Mutations in an antibody Fv against a putative iron-only hydrogenase system regulator

The antibody covers a largely helical surface of a putative iron-only hydrogenase system regulator from Bacillota, where exposed hydrophobic side chains lie among charged and polar ones. All structures and outcomes described here are predictions from a structural model, and none has been verified by experiment.

The target sequence, possibly one domain of the protein, is: MLFCKGLSAQARRKHIVIILRFCAFTQNLFLLLRRRDLMETRVALIGIIVGNRNESTKLNEILHEYGQYVVGRMGVPYKDKDINVISIIVDAPQDVISALSGKIGMIPEISTKTIYPPMPQ

The starting Fv is: VH: QVQLVQSGAEVKKPGSSVKVSCKASGYTFTDYLMHWVRQAPGQGLEWIGYINPEDGDTEYNQNFKDKATITADESTNTAYMELSSLRSEDTAFYFCARIAPGDTYWGQGTTVTVSS VL: DIQLTQSPSSLSASVGDRVTMSCKSSQSLYDSRFKTNYLAWYQQKPGKAPKLLIYWASKLASGVPSRFSGSGSGTDFTLTISSLQPEDIATYYCHQSLSGYTFGGGTKLEIK

A model of the two together, with the target as the first chain:
């Protein structure tokens, strides 16, 4: 940016580099590239019902693996039905949410459902 | 068990189009992005684009924006990729893939051959 | 789009050797919001679909032998095989998922 100043009317040639216009162009391109460097994220609620407490170790390993994306977690043991009910709130890129829910869904004797906000239009 | 089963091989003439299908099973189709990847003979992997079957959102590799159209049908759990204005350079092996960090599955691939 | 450059394009090694290969990105793959590098490594054997080895630069995918490891951050990444096995003959691709989804050109690994 330090070399960008003056008037674009100074010189205009088809085969001559116009420094002021190059500087303005490079600055605008640099600012545009900076604005697009972050991928979009979504909030999701992942509901989990798992039987038998023996499966909680695998679930906790998966949640730790993706822990940077977890916003909140709540779990309730439900002894009458021999299940655990767990809710997880995540904020992450779509493919991360998909990977997390997919790994959880592969746990034996588990039921899971991922809920998203209404689609933005 | 996650399965991605693609349609069979295609032989096409230059200037025509082709539509490759990818039928998903063993998971909730709308929960995952579906990607398409090309591999020309003896060459590397080239990402084409994805669709989010939940809302129809797509993103394309810049090199394929005017070549490929990716769609999905939730009622059949099937993603599609259509290639238009085929040229000999489009001869390749085409994969669908469910690409995610630590959770990736690939279809078996579909050969598309473009020849006169 | 982000460009990934792999080197070398091919290499030969003996069973038991320590093998390394490089992937360089035209832009940083580090997302500071999540302290995560969006770089993965895939193995592809002839006639087969690719197989995920490493994600987030250094995390070993499920079922992948521990002789595989990934390292690096930002723009420079390395895949290492600590003791080469005959079944490791393949082409190895790096892949980024920070902005778009692009693959490197590949490193073909052969056994002497």
């Amino acid at each position: 940016m330090l070399f960008c100043k003056g008037l674009s009317a100074q010189a205009r040639r088809k085969h001559i580099v116009i420094i002021l216009r190059f500087c303005a162009f490079t600055q605008n391109l640099f600012l545009l590239l900076r604005r697009r460097d972050l991928m979009e994220t979504r909030v999701a609620l992942i509901g989990i019902i798992v039987g038998n407490r023996n499966e909680s170790t695998k679930l906790n390993e998966i949640l730790h693996e993706y822990g940077q994306y977890v916003v909140g977690r709540m779990g309730v043991p439900y002894k009458d039905k021999d299940i655990n009910v767990i809710s997880i709130i995540v904020d992450a890129p779509q493919d991360v949410i998909s990977a997390l829910s997919g790994k959880i869904g592969m746990i034996p004797e588990i039921s899971t459902k991922t809920i998203y906000p209404p689609m933005p239009q | 068990q996650v399965q991605l089963v693609q349609s069979g091989a295609e032989v096409k003439k230059p200037g025509s189009s082709v539509k490759v299908s990818c039928k998903a099973s063993g998971y909730t189709f709308t929960d995952y992005l579906m990607h398409w990847v090309r591999q020309a003979p003896g060459q590397g992997l080239e990402w084409i684009g994805y669709i989010n079957p939940e809302d129809g959102d797509t993103e394309y590799n810049q090199n394929f924006k005017d070549k490929a159209t990716i769609t999905a049908d939730e009622s059949t759990n099937t993603a599609y990729m259509e290639l238009s204005s085929l040229r000999s350079e489009d001869t390749a092996f085409y994969f669908c893939a469910r690409i995610a960090p630590g959770d990736t599955y690939w279809g078996q691939g579909t050969t598309v051959t473009v020849s006169s | 789009d982000i460009q990934l450059t792999q080197s070398p394009s091919s290499l030969s090694a003996s069973v038991g050797d320590r093998v390394t290969m490089s992937c360089k990105s035209s832009q940083s793959l580090y997302d500071s919001r999540f302290k995560t590098n969006y770089l993965a490594w895939y193995q592809q054997k002839p006639g087969k679909a690719p197989k995920l080895l490493i994600y987030w630069a250094s995390k070993l995918a499920s079922g992948v032998p521990s002789r595989f490891s990934g390292s690096g951050s930002g723009t420079d990444f390395t895949l290492t095989i600590s003791s080469l096995q005959p079944e490791d003959i393949a082409t190895y691709y790096c892949h980024q998922s920070l902005s778009g989804y692009t693959f490197g050109g590949g490193t073909k690994l052969e056994i002497k």

Numbering is sequential along each chain. Initially, the heavy chain lies mainly along the target helix running from D95 to K103, while the light chain covers target E65 to Y69 and the loop around M39. Each mutant is compared with the parent sequence, the best design up to that point.

The first mutant is heavy-chain G102D/light-chain S97Q. G102, in CDR-H3, hydrogen bonds through its backbone to target K103, and S97, in CDR-L3, only grazes target M39 and D95. Predicted affinity decreases sharply. The model cannot place this mutant reliably, so crowding by the larger side chains is only a conjecture.

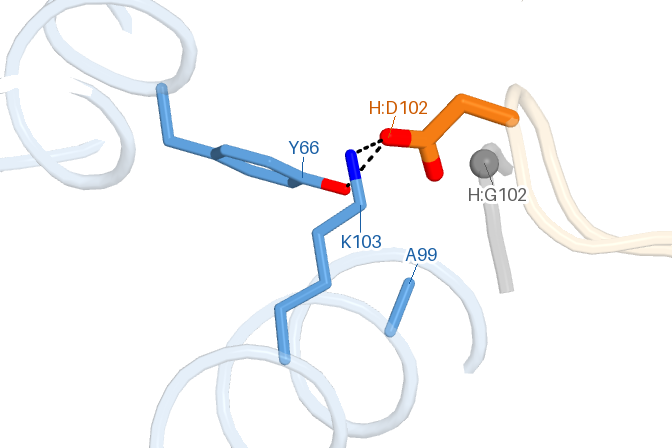
Heavy-chain G102D near target Y66, A99 and K103, with the old side chain in gray, the new in orange and target residues in blue. These views use one predicted model apiece and draw its polar contacts as dashes; the text counts only contacts that most of the models share.

Heavy-chain A100Y/D103L alters CDR-H3, where A100 rests against target D95 and D103 against target A99. The pair is predicted to be strongly deleterious. No dependable complex emerges, though a tyrosine may be too bulky for a site so close to the helix.

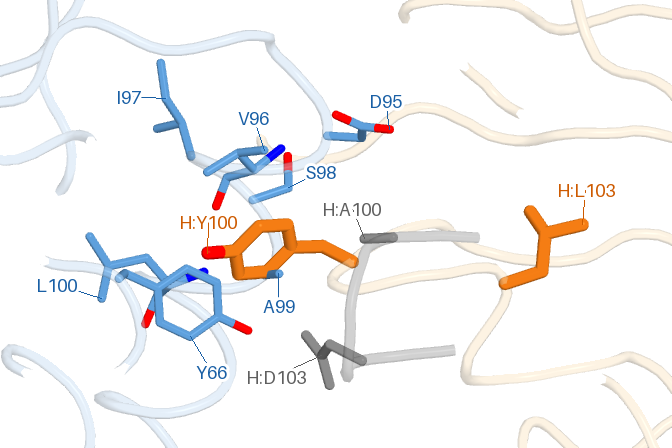
Heavy-chain A100Y/D103L, laid onto the parent's pose, beside target Y66 and D95 to L100.

In heavy-chain N52V/light-chain S99A, the CDR-H2 asparagine brushes target R42 and Q94, and the CDR-L3 serine has no lasting contact. The result is a predicted loss. The mutant's placement is uncertain, and such sparse original contacts do not explain the outcome.

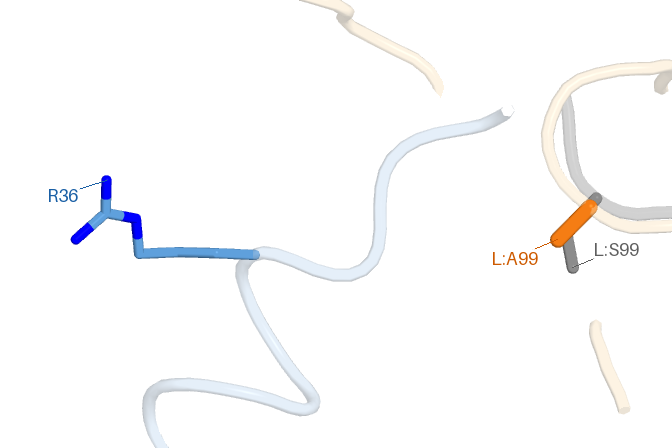
Light-chain S99A near target R36.

Light-chain T36E/W56N replaces a CDR-L1 threonine hydrogen bonded to target Q68 and a CDR-L2 tryptophan lying against target E65, Y66 and Y69. It is computed to be highly unfavorable. The model settles on no clear binding mode, but asparagine probably cannot replace the broad aromatic face, and the glutamate may repel target E65.

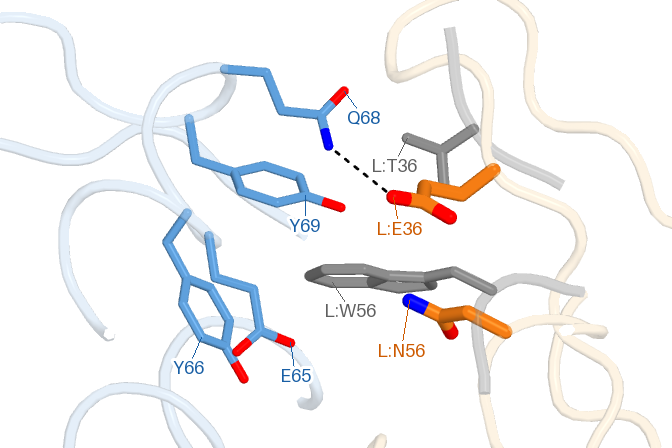
Light-chain T36E/W56N with target E65, Y66, Q68 and Y69.

Light-chain L98F/S99R changes neighbors in CDR-L3, where L98 contacts target M39 and S99 makes no stable contact. Predicted affinity increases greatly, and this mutant becomes the parent sequence. F98 spreads across target D37, L38 and M39, while R99 lies against R36 and hydrogen bonds to the backbone of R35, R36 and L38. Light-chain D31 also reaches target L38, and heavy-chain Y32 and D103 add packing on target G102 and K103, respectively. Arginine likely suits this site because it can donate hydrogen bonds to carbonyls exposed at a helix end, although either mutation could drive the gain.

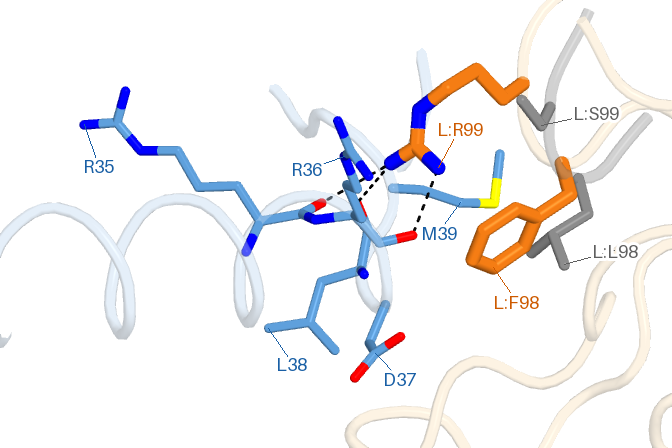
Light-chain L98F/S99R against target R35 to M39.

Heavy-chain L33I/light-chain Y38F involves a CDR-H1 leucine touching target Q94 and a CDR-L1 tyrosine that contacts target M39 and P93 and hydrogen bonds to Y69. The combination is predicted to be deleterious. I33 still touches Q94, and F38 keeps its packing and adds V96, but it has no hydroxyl to offer Y69. Light-chain F98 and R99 also slip from target D37 and R36, respectively. The missing hydrogen bond is a plausible cause.

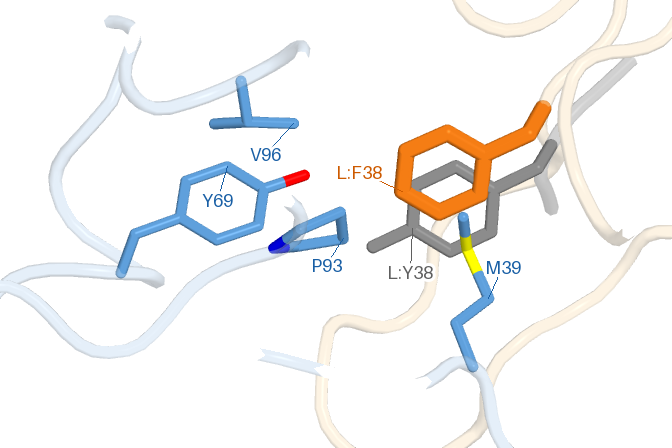
Light-chain Y38F among target M39, Y69, P93 and V96.

Heavy-chain D31T/light-chain F34Y modifies the first CDR of each chain. D31 bonds through its backbone to target S98, and F34 sits against target T41, Q68 and Y69. This mutant is computed to be favorable and is adopted as the parent sequence. T31 retains the backbone bond and packs against S98 and S101, while Y34 preserves the ring contacts and hydrogen bonds to the backbone of target D91. Both extend existing interactions, so either may contribute.

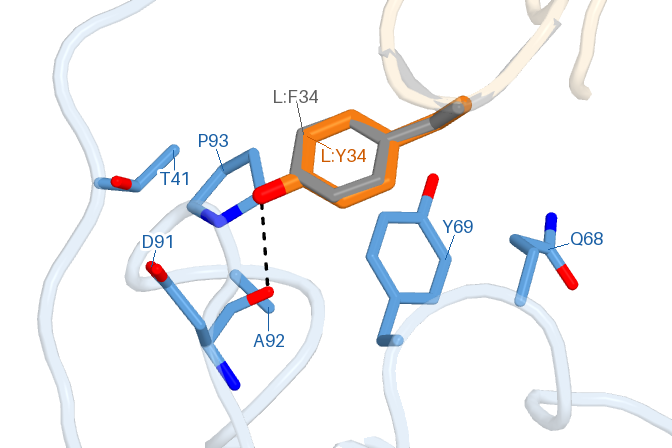
Light-chain F34Y with target T41, Q68, Y69 and D91 to P93.

Heavy-chain G102D/light-chain Y38F pairs mutations seen earlier. G102 now only skims target K103, and Y38 still contacts target M39, P93 and Y69. Predicted affinity decreases. D102 forms a salt bridge with K103 but also approaches the like-charged target E65, and F38 again lacks the bond to Y69. CDR-H3 loses contacts too, including the backbone bond from heavy-chain P101 to target Y66. The salt bridge apparently cannot offset these costs.

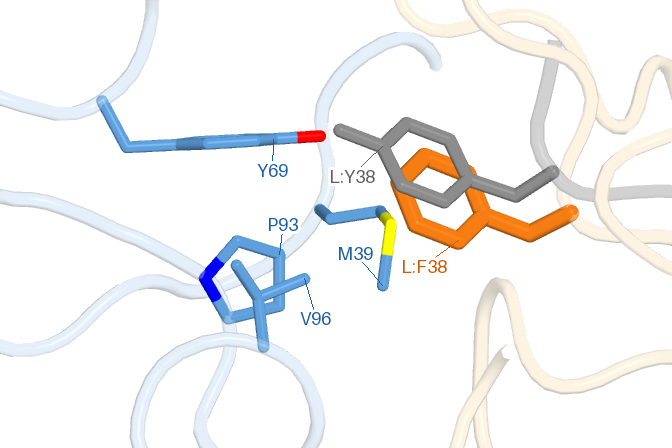
Light-chain Y38F near target M39, Y69, P93 and V96.

Light-chain Y38S/Y55Q replaces the same tyrosine, with its hydrogen bond to target Y69, and a framework tyrosine bonded to target E65. A large predicted loss follows. S38 retains only M39, Q55 makes no persistent contact, and CDR-H3 loosens as in the preceding mutant. The rings probably supply both packing and the reach that brings their hydroxyls to the target.

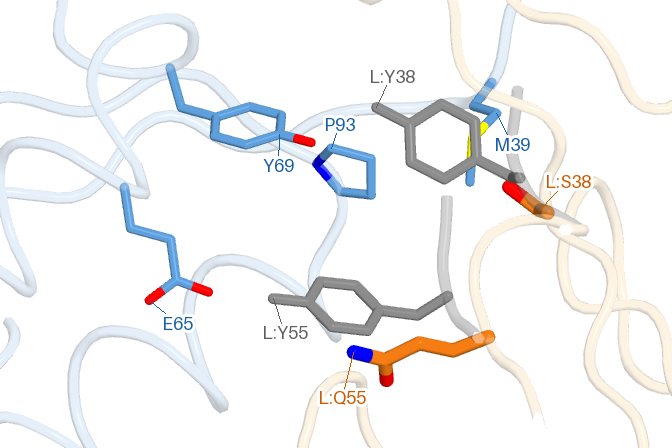
Light-chain Y38S/Y55Q with target M39, E65, Y69 and P93.

In heavy-chain Y32F/light-chain S97E, the CDR-H1 tyrosine lies along target S98, A99 and G102, and the serine is at the margin of target M39 and D95. The mutations are computed to be strongly unfavorable. F32 touches only S98, and E97 puts a negative charge next to D95. Reduced helix coverage and charge repulsion are both likely costs.

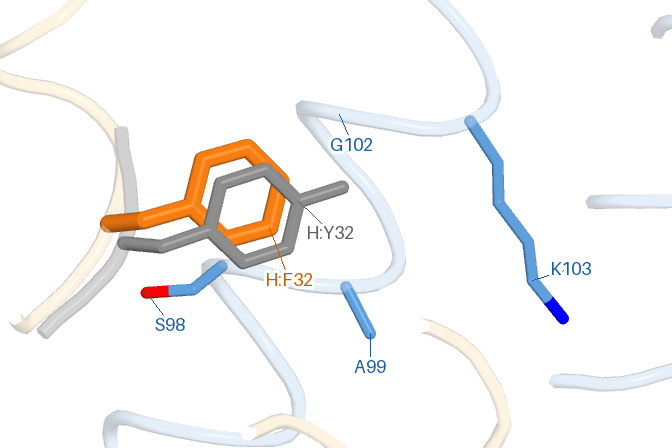
Heavy-chain Y32F beside target S98, A99, G102 and K103.

Heavy-chain T31S/light-chain R99N shortens a threonine contacting target S98 and S101 and an arginine that touches target R36 and bonds to the backbone of R35 and L38. Predicted affinity decreases steeply. S31 keeps the backbone bond but, lacking the methyl group, loses the packing. N99 makes no lasting contact, presumably because it is too short to reach the target backbone.

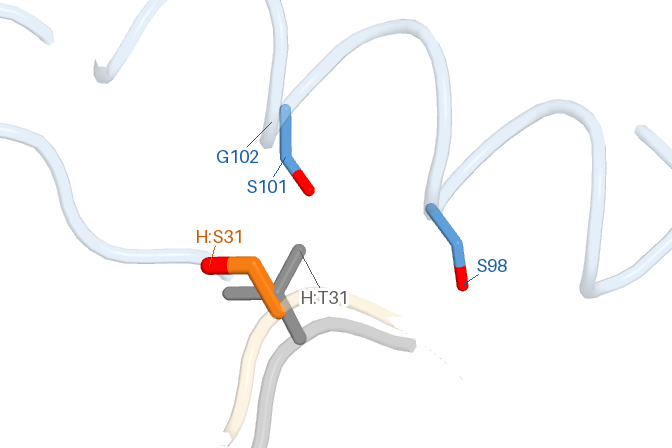
Heavy-chain T31S near target S98, S101 and G102.

Heavy-chain I99V/light-chain R99L changes that same arginine together with a CDR-H3 isoleucine that grazes target D95. The outcome is a predicted loss. V99 remains marginal, and L99, whose side chain cannot donate hydrogen bonds, disengages. Light-chain K59 gains a salt bridge to target E65, but heavy-chain A100 and P101 lose their links to target D95 and Y66. Both replacements of the arginine thus point toward a need for a long donor, though neither is tested alone.

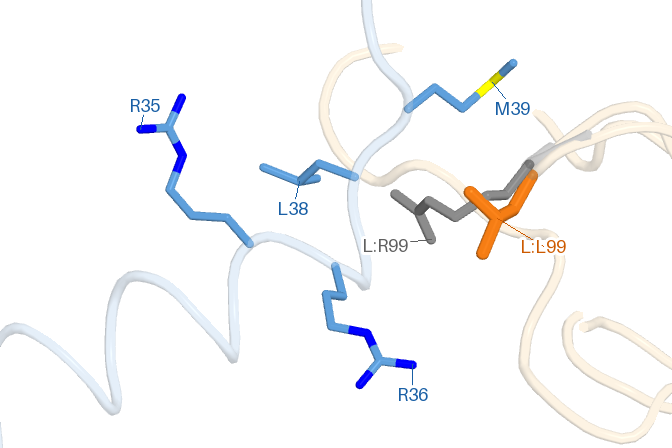
Light-chain R99L near target R35, R36, L38 and M39.

Light-chain A61Q/G100L alters residues in CDR-L2 and CDR-L3 that have no sustained target contact. The pair is predicted to be beneficial and is carried into the parent sequence. Neither new side chain engages the target, so the contacts leave the gain unexplained; an effect on loop conformation is possible.

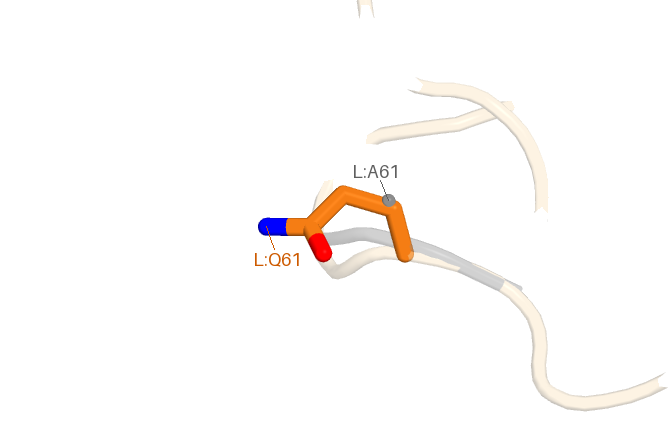
Light-chain A61Q, with no target residue close enough to be drawn.

Heavy-chain Y32S/I99H replaces the tyrosine covering target S98, A99 and G102 and the isoleucine at the edge of target D95. It is computed to be unfavorable. S32 scarcely reaches the helix, and H99 makes no stable contact. The heavy chain appears to shift: T31 moves its backbone bond from target S98 to S101, and P101 leaves target V96. Together with Y32F, this suggests that the helix is best covered by a complete tyrosine.

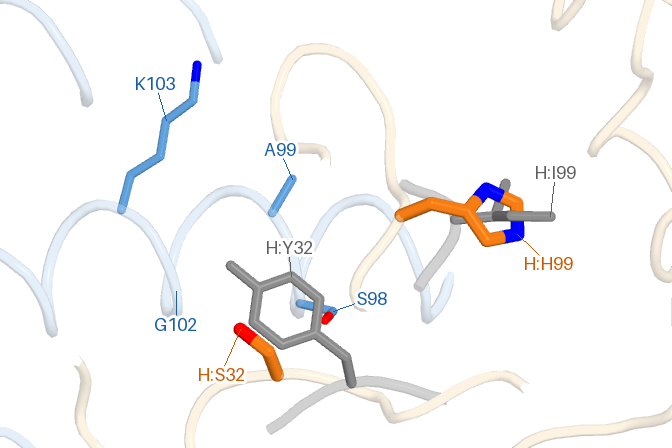
Heavy-chain Y32S/I99H with target S98, A99, G102 and K103.

The best design overall carries heavy-chain D31T and light-chain F34Y/A61Q/L98F/S99R/G100L. Its interface is modelled with confidence, and it shows a large predicted gain over the starting Fv.

Its sequence is: VH: QVQLVQSGAEVKKPGSSVKVSCKASGYTFTTYLMHWVRQAPGQGLEWIGYINPEDGDTEYNQNFKDKATITADESTNTAYMELSSLRSEDTAFYFCARIAPGDTYWGQGTTVTVSS VL: DIQLTQSPSSLSASVGDRVTMSCKSSQSLYDSRYKTNYLAWYQQKPGKAPKLLIYWASKLQSGVPSRFSGSGSGTDFTLTISSLQPEDIATYYCHQSFRLYTFGGGTKLEIK

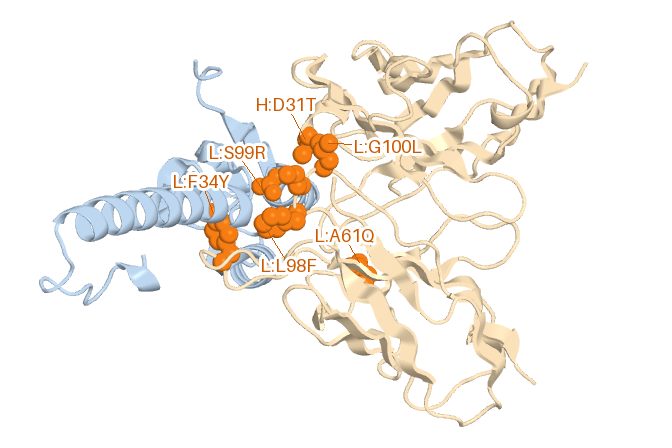
The final complex, with the target in pale blue, the antibody in pale orange and side chains that differ from the start as orange spheres.

The predictions favor a binder that joins three parts of this target, although paired mutations leave individual contributions uncertain. Target R35 to M39 suits an aromatic ring at light-chain 98 and a long hydrogen-bond donor, arginine, at light-chain 99. The patch from E65 to Y69, with neighboring D91 and P93, suits light-chain W56 and tyrosines at light-chain 34, 38 and 55, each with a partner for its hydroxyl. The D95 to K103 helix suits heavy-chain T31 and Y32 and the compact heavy-chain A100, P101 and G102. The predictions discourage shrinking the aromatic residues, removing their hydroxyls, shortening the arginine, adding bulk to CDR-H3, and bringing new acidic side chains near target E65 or D95.